# Reading the interface of a minibinder against a Clostridium DUF2383 protein

The starting design is a 71-residue minibinder with two helices, modelled against a DUF2383 domain-containing protein from Clostridium.

Target: MNSENIKNLNFLLESEYIAIDSFESLINHANDINIKTKLQNIQRTHKQHTLQISTKIQDLGGRPSGSIGIQGVVAETISNIKHLGTTDNISYLKEALQGEFMAIKTINELITNNSAFSNSTILNNIIKDHQNNIDSLNNIINTSK

Starting design: MKRELTPIEKLKKEVYLWIVRMLLRRFGRQRAEFRRRRRAGDPTAEAKIKKVDKLDKKVRKLGRAVEKNEV

Predicted starting complex, target first:
């Protein structure tokens, strides 16, 4: 019940932290200021989601995760991978795009199959944000060909 | 024996496996870059390759645990 709801919200929260890290890498490797600004705007949206989801978890009496939190190994791995000189920005952009689709799929599953979330204004607004992020990423990918 | 995973549990497993595959692809790109630097004479490249290989092994172990529903 609330314990399962808290687990599901923490899963979403951790996914947002992974997105923030992925966009940090994209931002650091962006050479075009317009692309960099768009990537920064997307990352800001993911940061706002962490605050919104954390507040919802607290409202349910839970404790929001403060990091990626899937396993200590994954968190250690992500913190150690930083900035290793890759130039394949298109591949990273497509991975970020896939992450946005996976986020929408996950939130839709929560809303559809859990009465606790079926009328959530917060989760529906987060879906809209992910849809907007997809449009922005597709635009960046198309102009980077 | 084992109970069936709920739809959300199946989706969480799918997401975790996607993350594992994403990390392994990033390790592959990083390893290739460090191998190029080693061929060019960078003395730090070997240590970085070993670090990537260590992380690769940890992520592959996590992937196997996720496949077995042990996460």
């Amino acid at each position: 019940m609330n314990s399962e709801n808290i687990k599901n919200l923490n899963f979403l929260l951790e996914s947002e932290y992974i997105a923030i890290d992925s966009f940090e890498s994209l931002i650091n490797h962006a050479n075009d200021i317009n692309i960099k600004t768009k990537l920064q705007n997307i990352q800001r949206t993911h940061k706002q989601h962490t605050l919104q989801i954390s507040t919802k978890i607290q409202d349910l009496g839970g404790r929001p995760s403060g990091s990626i939190g899937i396993q200590g190994v994954v968190a250690e791995t992500i913190s150690n991978i930083k900035h290793l000189g890759t130039t394949d920005n298109i591949s990273y952009l497509k991975e970020a795009l896939q992450g946005e689709f996976m986020a929408i799929k996950t939130i839709n599953e929560l809303i559809t199959n859990n009465s606790a979330f079926s009328n959530s204004t917060i989760l529906n607004n987060i879906i809209k944000d992910h849809q907007n992020n997809i449009d922005s990423l597709n635009n960046i990918i198309n102009t980077s060909k | 024996m084992k109970r069936e995973l709920t739809p959300i549990e199946k989706l969480k497993k799918e997401v975790y496996l996607w993350i594992v595959r994403m990390l392994l692809r990033r390790f592959g790109r990083q390893r290739a870059e460090f191998r190029r630097r080693r061929r060019a004479g960078d003395p730090t490249a070997e240590a970085k390759i070993k670090k990537v290989d260590k992380l690769d092994k940890k992520v592959r172990k996590l992937g196997r645990a996720v496949e077995k529903n042990e996460v």

The binder's helix 1 makes most of the contacts. It begins near target T106 and E109, crosses F11 and M102, passes E95 and ends by the loop at L84. Helix 2 rests against target E76, T77 and N80.

All structures and binding changes here come from computation, with nothing measured in the lab. Each round makes replacements in the binder and is compared with the reference, the best design so far. Because replacements come in groups, explanations are inferences.

## Along helix 1

Round 1 makes I8H and E33S, a pair predicted to be harmful. Binder I8 lies against target E109 and L110, whereas histidine leaves L110 and hydrogen-bonds to N8 and E109. Position 33 has no stable contact either way, so the lost nonpolar packing is the likelier cause.

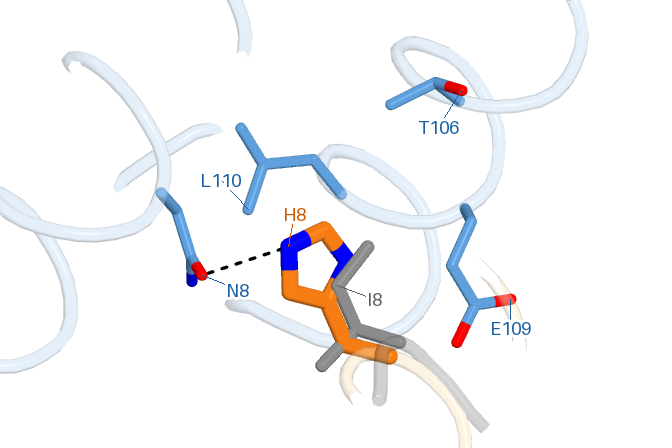
I8H with target N8, T106, E109 and L110; close-ups show old side chains in gray, new ones in orange and target residues in blue. Here and below, any dashes link polar atoms that lie close in one sampled model; the text follows the consensus of the predictions, so the two can differ.

In round 2, K12E with L55Q is predicted to be harmless but no improvement. Binder position 12 loses its hydrogen bond to target N8 while staying on F11, and the new glutamine hydrogen-bonds to target T77. Loss and gain may cancel, and the reference stays.

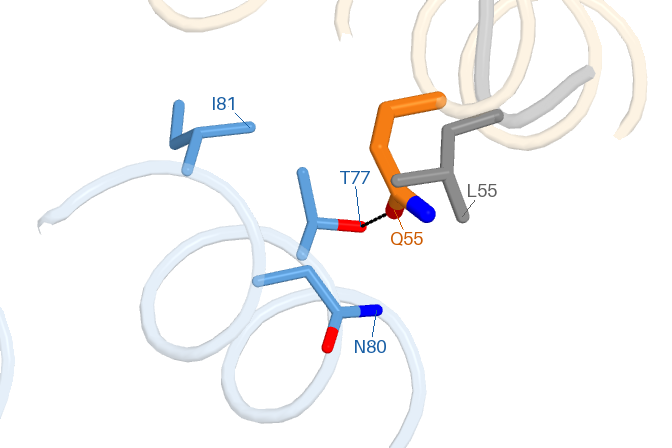
L55Q with target T77, N80 and I81.

Round 3 combines P7R, M22H and L62V, and the predicted harm is large. The complex can no longer be modelled with confidence. Of the original residues, only binder M22 has a substantial contact, with target E95, which makes it a suspect without proving anything.

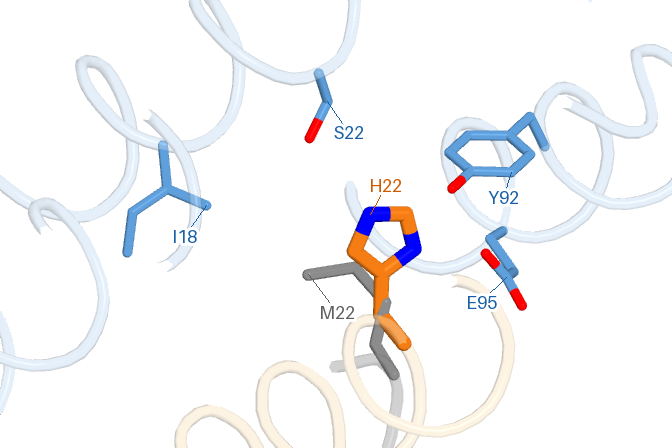
M22H with target I18, S22, Y92 and E95.

M22L and L23D, in round 4, are predicted to be harmful. Leucine at 22 keeps the contact with target E95, but aspartate at 23 only grazes T77, where leucine was packed. A short, charged side chain probably suits the largely nonpolar surface of target V74, T77 and I78 poorly.

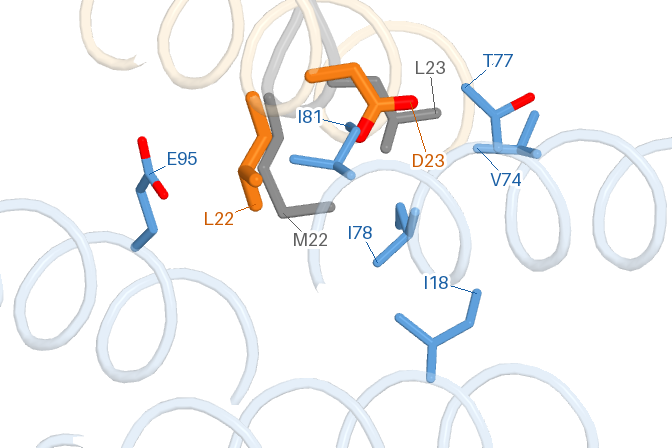
L23D and M22L with target V74, T77, I78 and E95.

Round 5 brings K12Y, V15L and F34T, together predicted to be very harmful. No reliable binding arrangement emerges. Binder V15 sits between target F11 and M102, where leucine might be crowded, but the other replacements also disturb contacts, with target N8, F11 and L84.

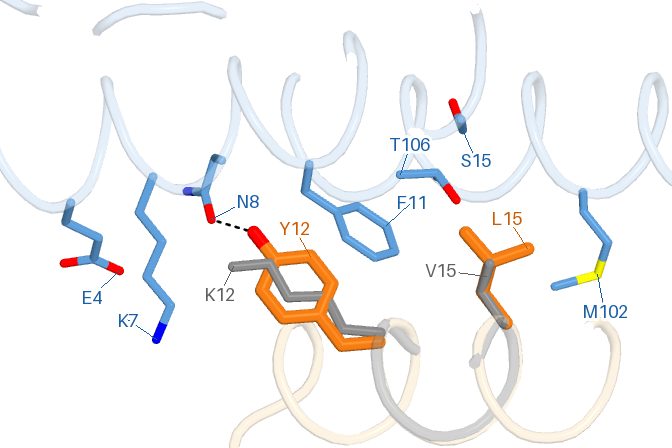
K12Y and V15L with target N8, F11 and M102.

## The L84 loop and the charged surface

Round 6 introduces Q30L and E33Y, which are predicted to be helpful. Binder Q30 touches only target L84, while leucine reaches I81 too. Tyrosine gives position 33 a new contact with target T87. Both plausibly shield more nonpolar surface from water, and this design becomes the reference.

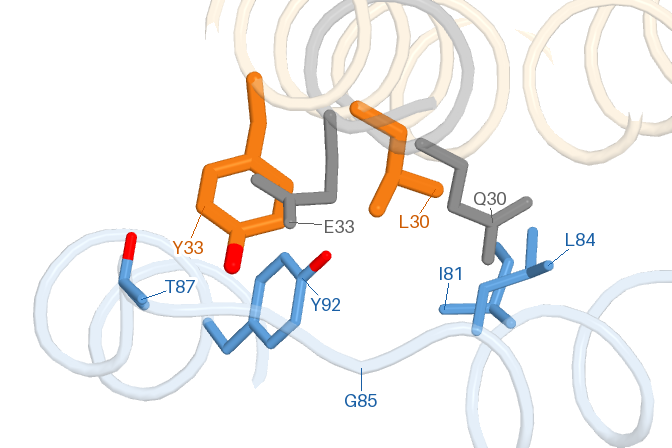
Q30L and E33Y with target I81, L84 and T87.

For round 7, the set of E14A, K51Y and L62D is predicted to be harmful. Alanine gives up binder E14's salt bridge to target K105 and its packing on M102, and aspartate leaves target V73. Tyrosine keeps the hydrogen bond to target N80 and adds L84, apparently too little to compensate.

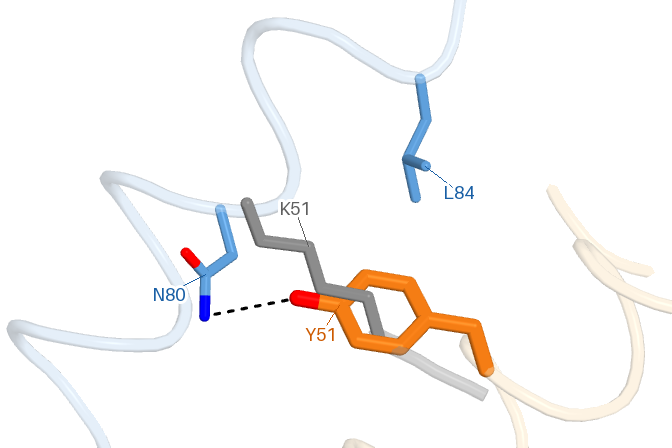
K51Y with target N80 and L84.

E14D, M22E and R29A follow in round 8 and are predicted to do great harm. The binder's placement becomes uncertain. Removing binder R29 removes salt bridges to target D88 and E95, while E22 would put a negative charge near E95. Both could make this acidic surface less welcoming.

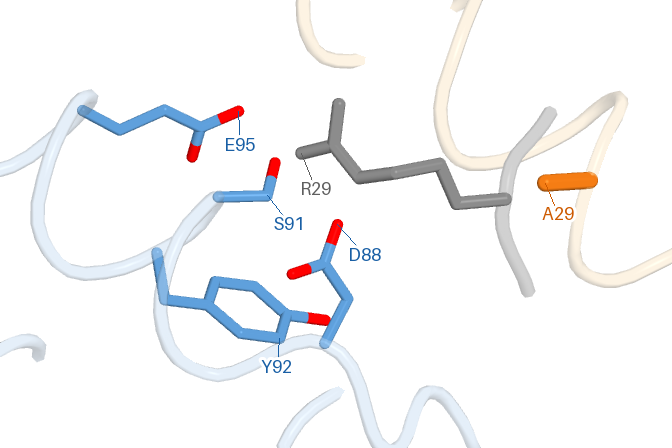
R29A with target D88, S91, Y92 and E95.

In round 9, the prediction for V52L and A65R is that they are helpful. The new residues merely brush target I81 and Q71, respectively, so their own contacts do not explain the gain. Elsewhere, binder Y33 picks up target G85 and binder V71 meets target Q71. Both replacements enter the reference.

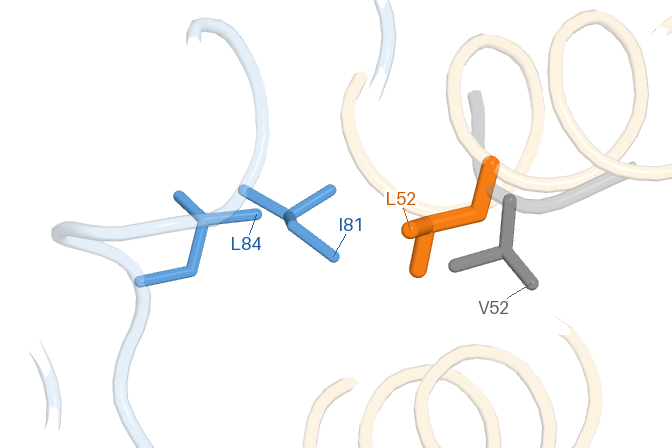
V52L with target I81 and L84.

Round 10 pairs E14W with L30N and is predicted to be severely harmful. Tryptophan stays on target M102 but cannot form the salt bridge to K105. Asparagine retains target L84 and loses I81. A charge pair and a hydrophobic contact disappear together, and either could matter.

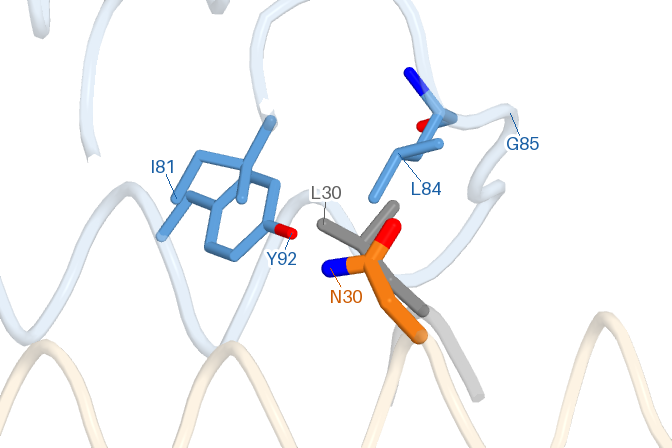
L30N with target I81 and L84.

F27P and K51E make up round 11, with a harmful predicted effect. Proline keeps target T77 but misses I81, which the phenylalanine ring covers, and it tends to distort helices. Glutamate trades the hydrogen bond to target N80 for one to H83. Binder R29 also loses its bridge to target E95.

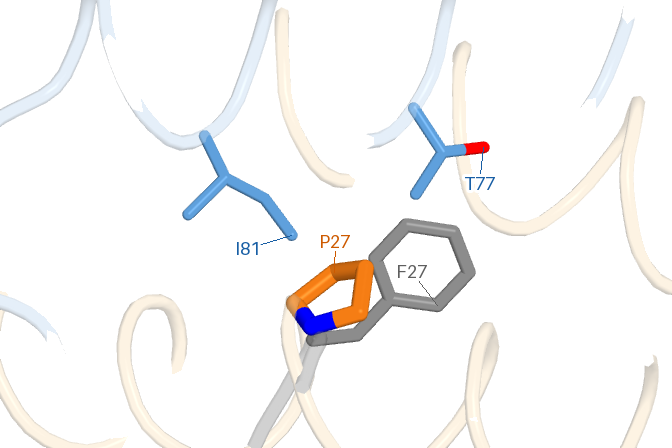
F27P with target T77 and I81.

Round 12 tries L23I and R29K, predicted to be highly harmful. Isoleucine shifts from target T77 toward V73. Lysine keeps the salt bridge to target D88 but loses S91, Y92 and E95. Charge alone seems insufficient here, perhaps because arginine's broad, flat tip can engage several neighbours at once.

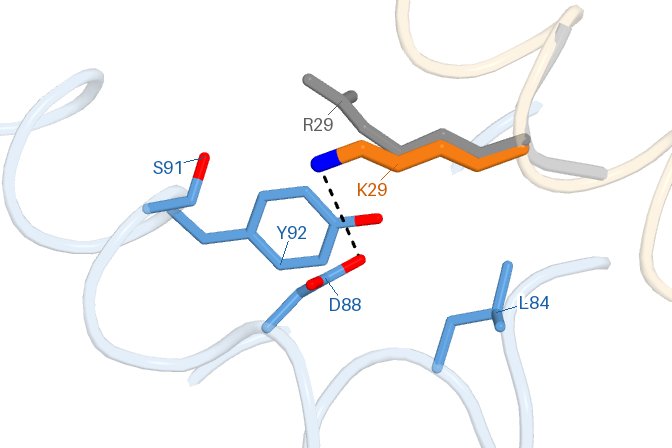
R29K with target D88, S91 and Y92, the old binder laid onto the new pose.

## The ends of helix 1 and the surface around I70

In round 13, I8L plus Y33K is predicted to be harmful. Leucine keeps target E109 and adds N8 and L110, so its contacts show no obvious defect. Lysine stays on target T87 and hydrogen-bonds to the L84 backbone, but loses G85. A flat ring may cover this loop better.

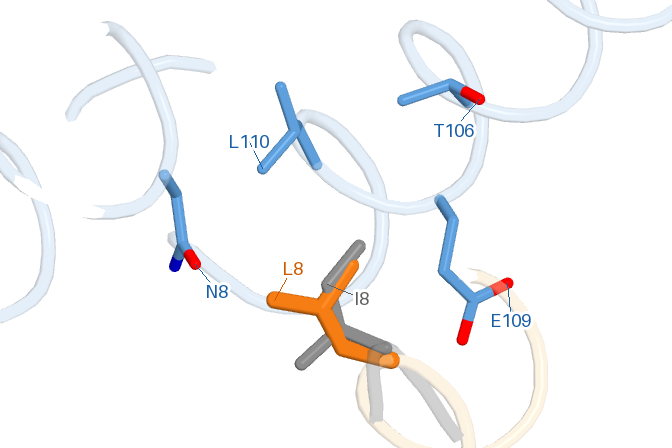
I8L with target N8, E109 and L110.

Harm is predicted for round 14, which makes Y16F and K51R. Phenylalanine keeps target I70 but exchanges F11 and Q71 for V74. Arginine loses the hydrogen bond and packing at target N80 and only skims L84. Even similar side chains can settle in different places.

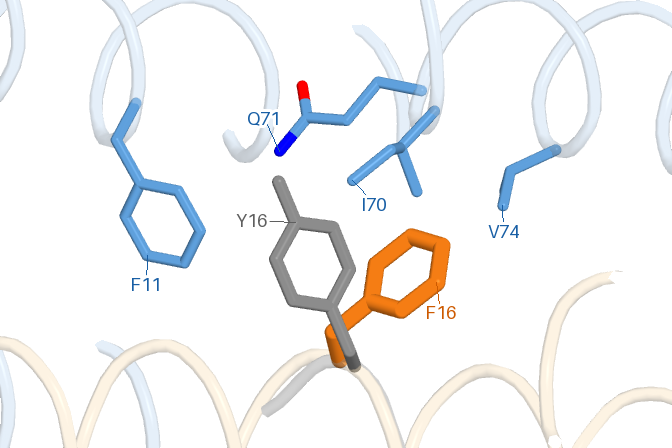
Y16F with target F11, I70, Q71 and V74.

Round 15 combines L30G, R36Y and L62G and is predicted to be strongly harmful. The glycines give up the leucines' packing on target I81, L84 and Q71, and the tyrosine finds no lasting partner. Glycine also destabilizes helices, which may add to the cost.

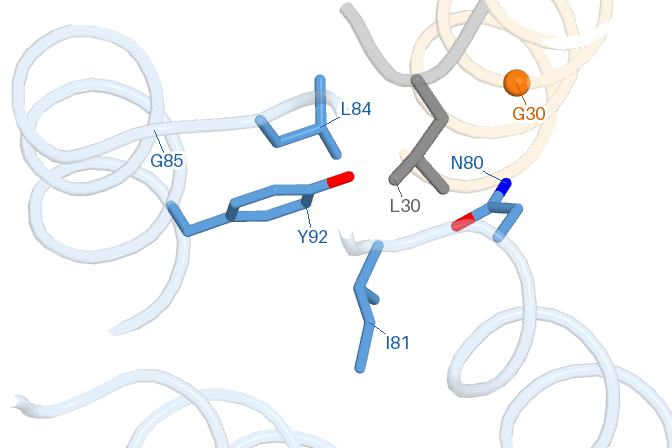
L30G with target I81 and L84.

L11V, Y16L and I19L, in round 16, are predicted to be helpful. Valine preserves the contacts with target K105, T106 and E109. Leucine at 16 holds F11, I70 and Q71 of the target, so no ring seems necessary there. Leucine at 19 adds target I18 to V74, a plausible source of the gain. The reference takes all three.

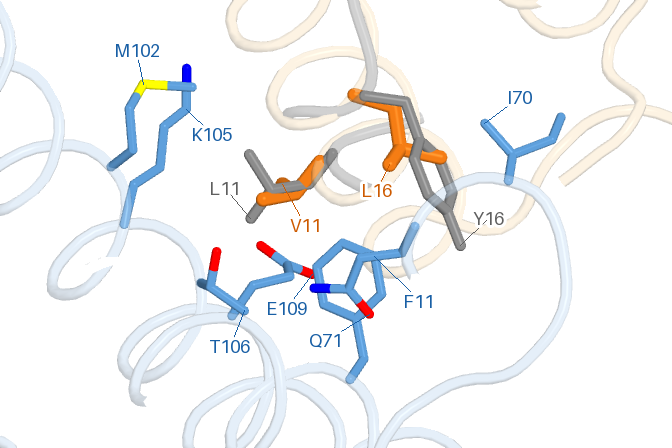
L11V and Y16L with target F11, I70, Q71, K105, T106 and E109.

Round 17 makes F34N, R39A and V71I, predicted to be harmless, with no clear gain. Asparagine replaces packing on target L84 with a hydrogen bond to its backbone, which a loop can leave available. Binder positions 39 and 71 contribute little before or after. The reference is unchanged.

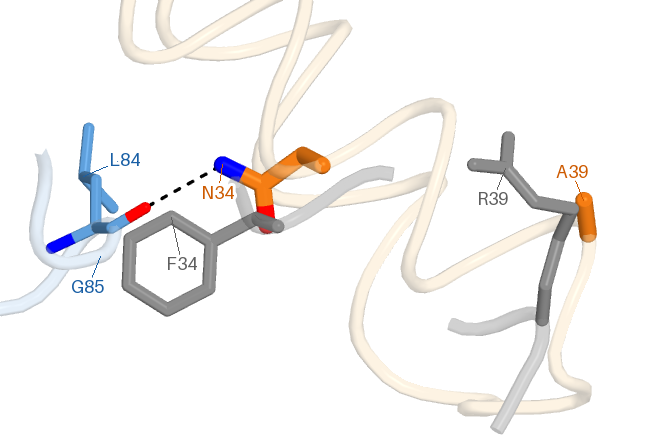
F34N and R39A with target L84 and G85.

With I8Q, R26V and K58M, round 18 is predicted to be very harmful. No trustworthy complex is obtained. Valine cannot reproduce binder R26's salt bridge to target E95 and may not reach Y92. The other replacements alter residues lying on target E109, L110 and V73, so the cause stays open.

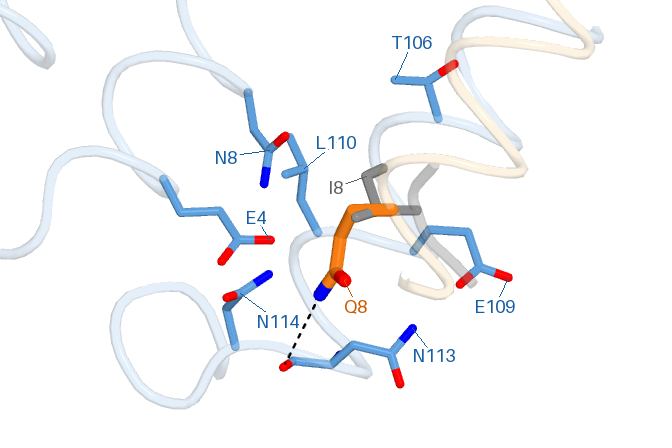
I8Q with target N8, T106, E109 and L110.

In round 19, K12F, L55E and L62A are predicted to be harmless, leaving the reference in place. Phenylalanine swaps the hydrogen bond to target N8 for broader packing on N8, F11 and T106. Glutamate hydrogen-bonds to target T77 and N80, and alanine still reaches I70 and V73, so each position stays engaged.

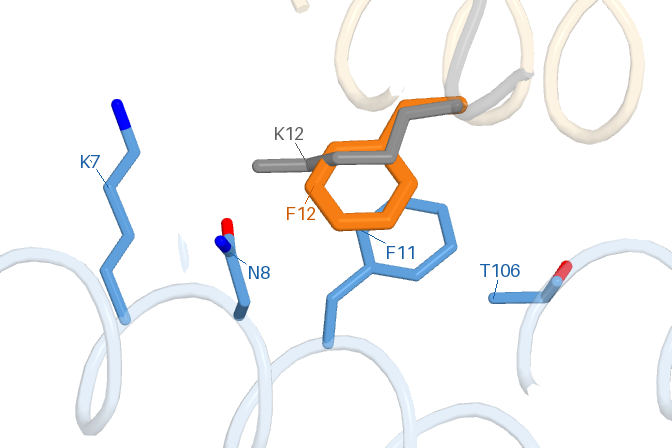
K12F with target N8, F11 and T106.

## What the target wants from a binder

The best design overall comes from round 16 and carries L11V, Y16L, I19L, Q30L, E33Y, V52L and A65R. Its interface is modelled with confidence, and its predicted binding is far better than that of the start.

Final design: MKRELTPIEKVKKEVLLWLVRMLLRRFGRLRAYFRRRRRAGDPTAEAKIKKLDKLDKKVRKLGRRVEKNEV

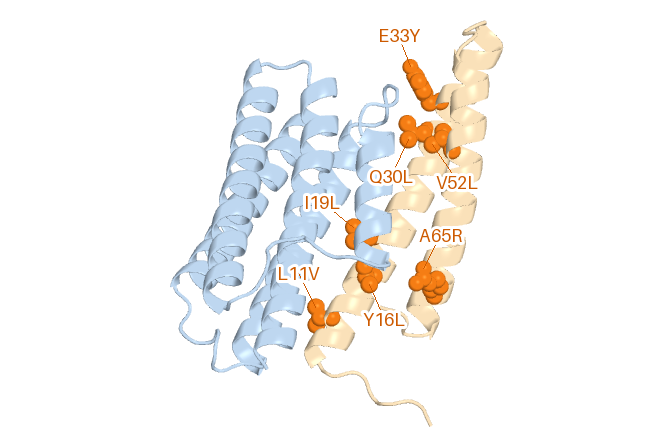
The final complex, with the target pale blue, the binder pale orange and side chains that differ from the start as orange spheres.

The predictions favor a hydrophobic stripe along helix 1. Binder V15, L16 and L19 cover target F11, I18, I70 and V74, while binder L23, F27 and L30 cover target T77, I81 and L84. At the ends, they favor isoleucine at 8 against target L110 and tyrosine at 33 over the loop. Binder W18 lies on target Q98 and M102 but is never varied.

Beside this stripe, the favored designs keep complementary charges: binder E14 against target K105, and arginines at 26 and 29 against target E95. They also retain M22 and K51. Binder positions 12, 34 and 55 appear more forgiving, accepting some polar or nonpolar side chains that maintain contact.

The predictions argue against short polar residues at 23 or 30, glycine or proline at packed helical positions, and loss of the salt bridges to target K105 and E95, although each of these is seen only alongside other replacements.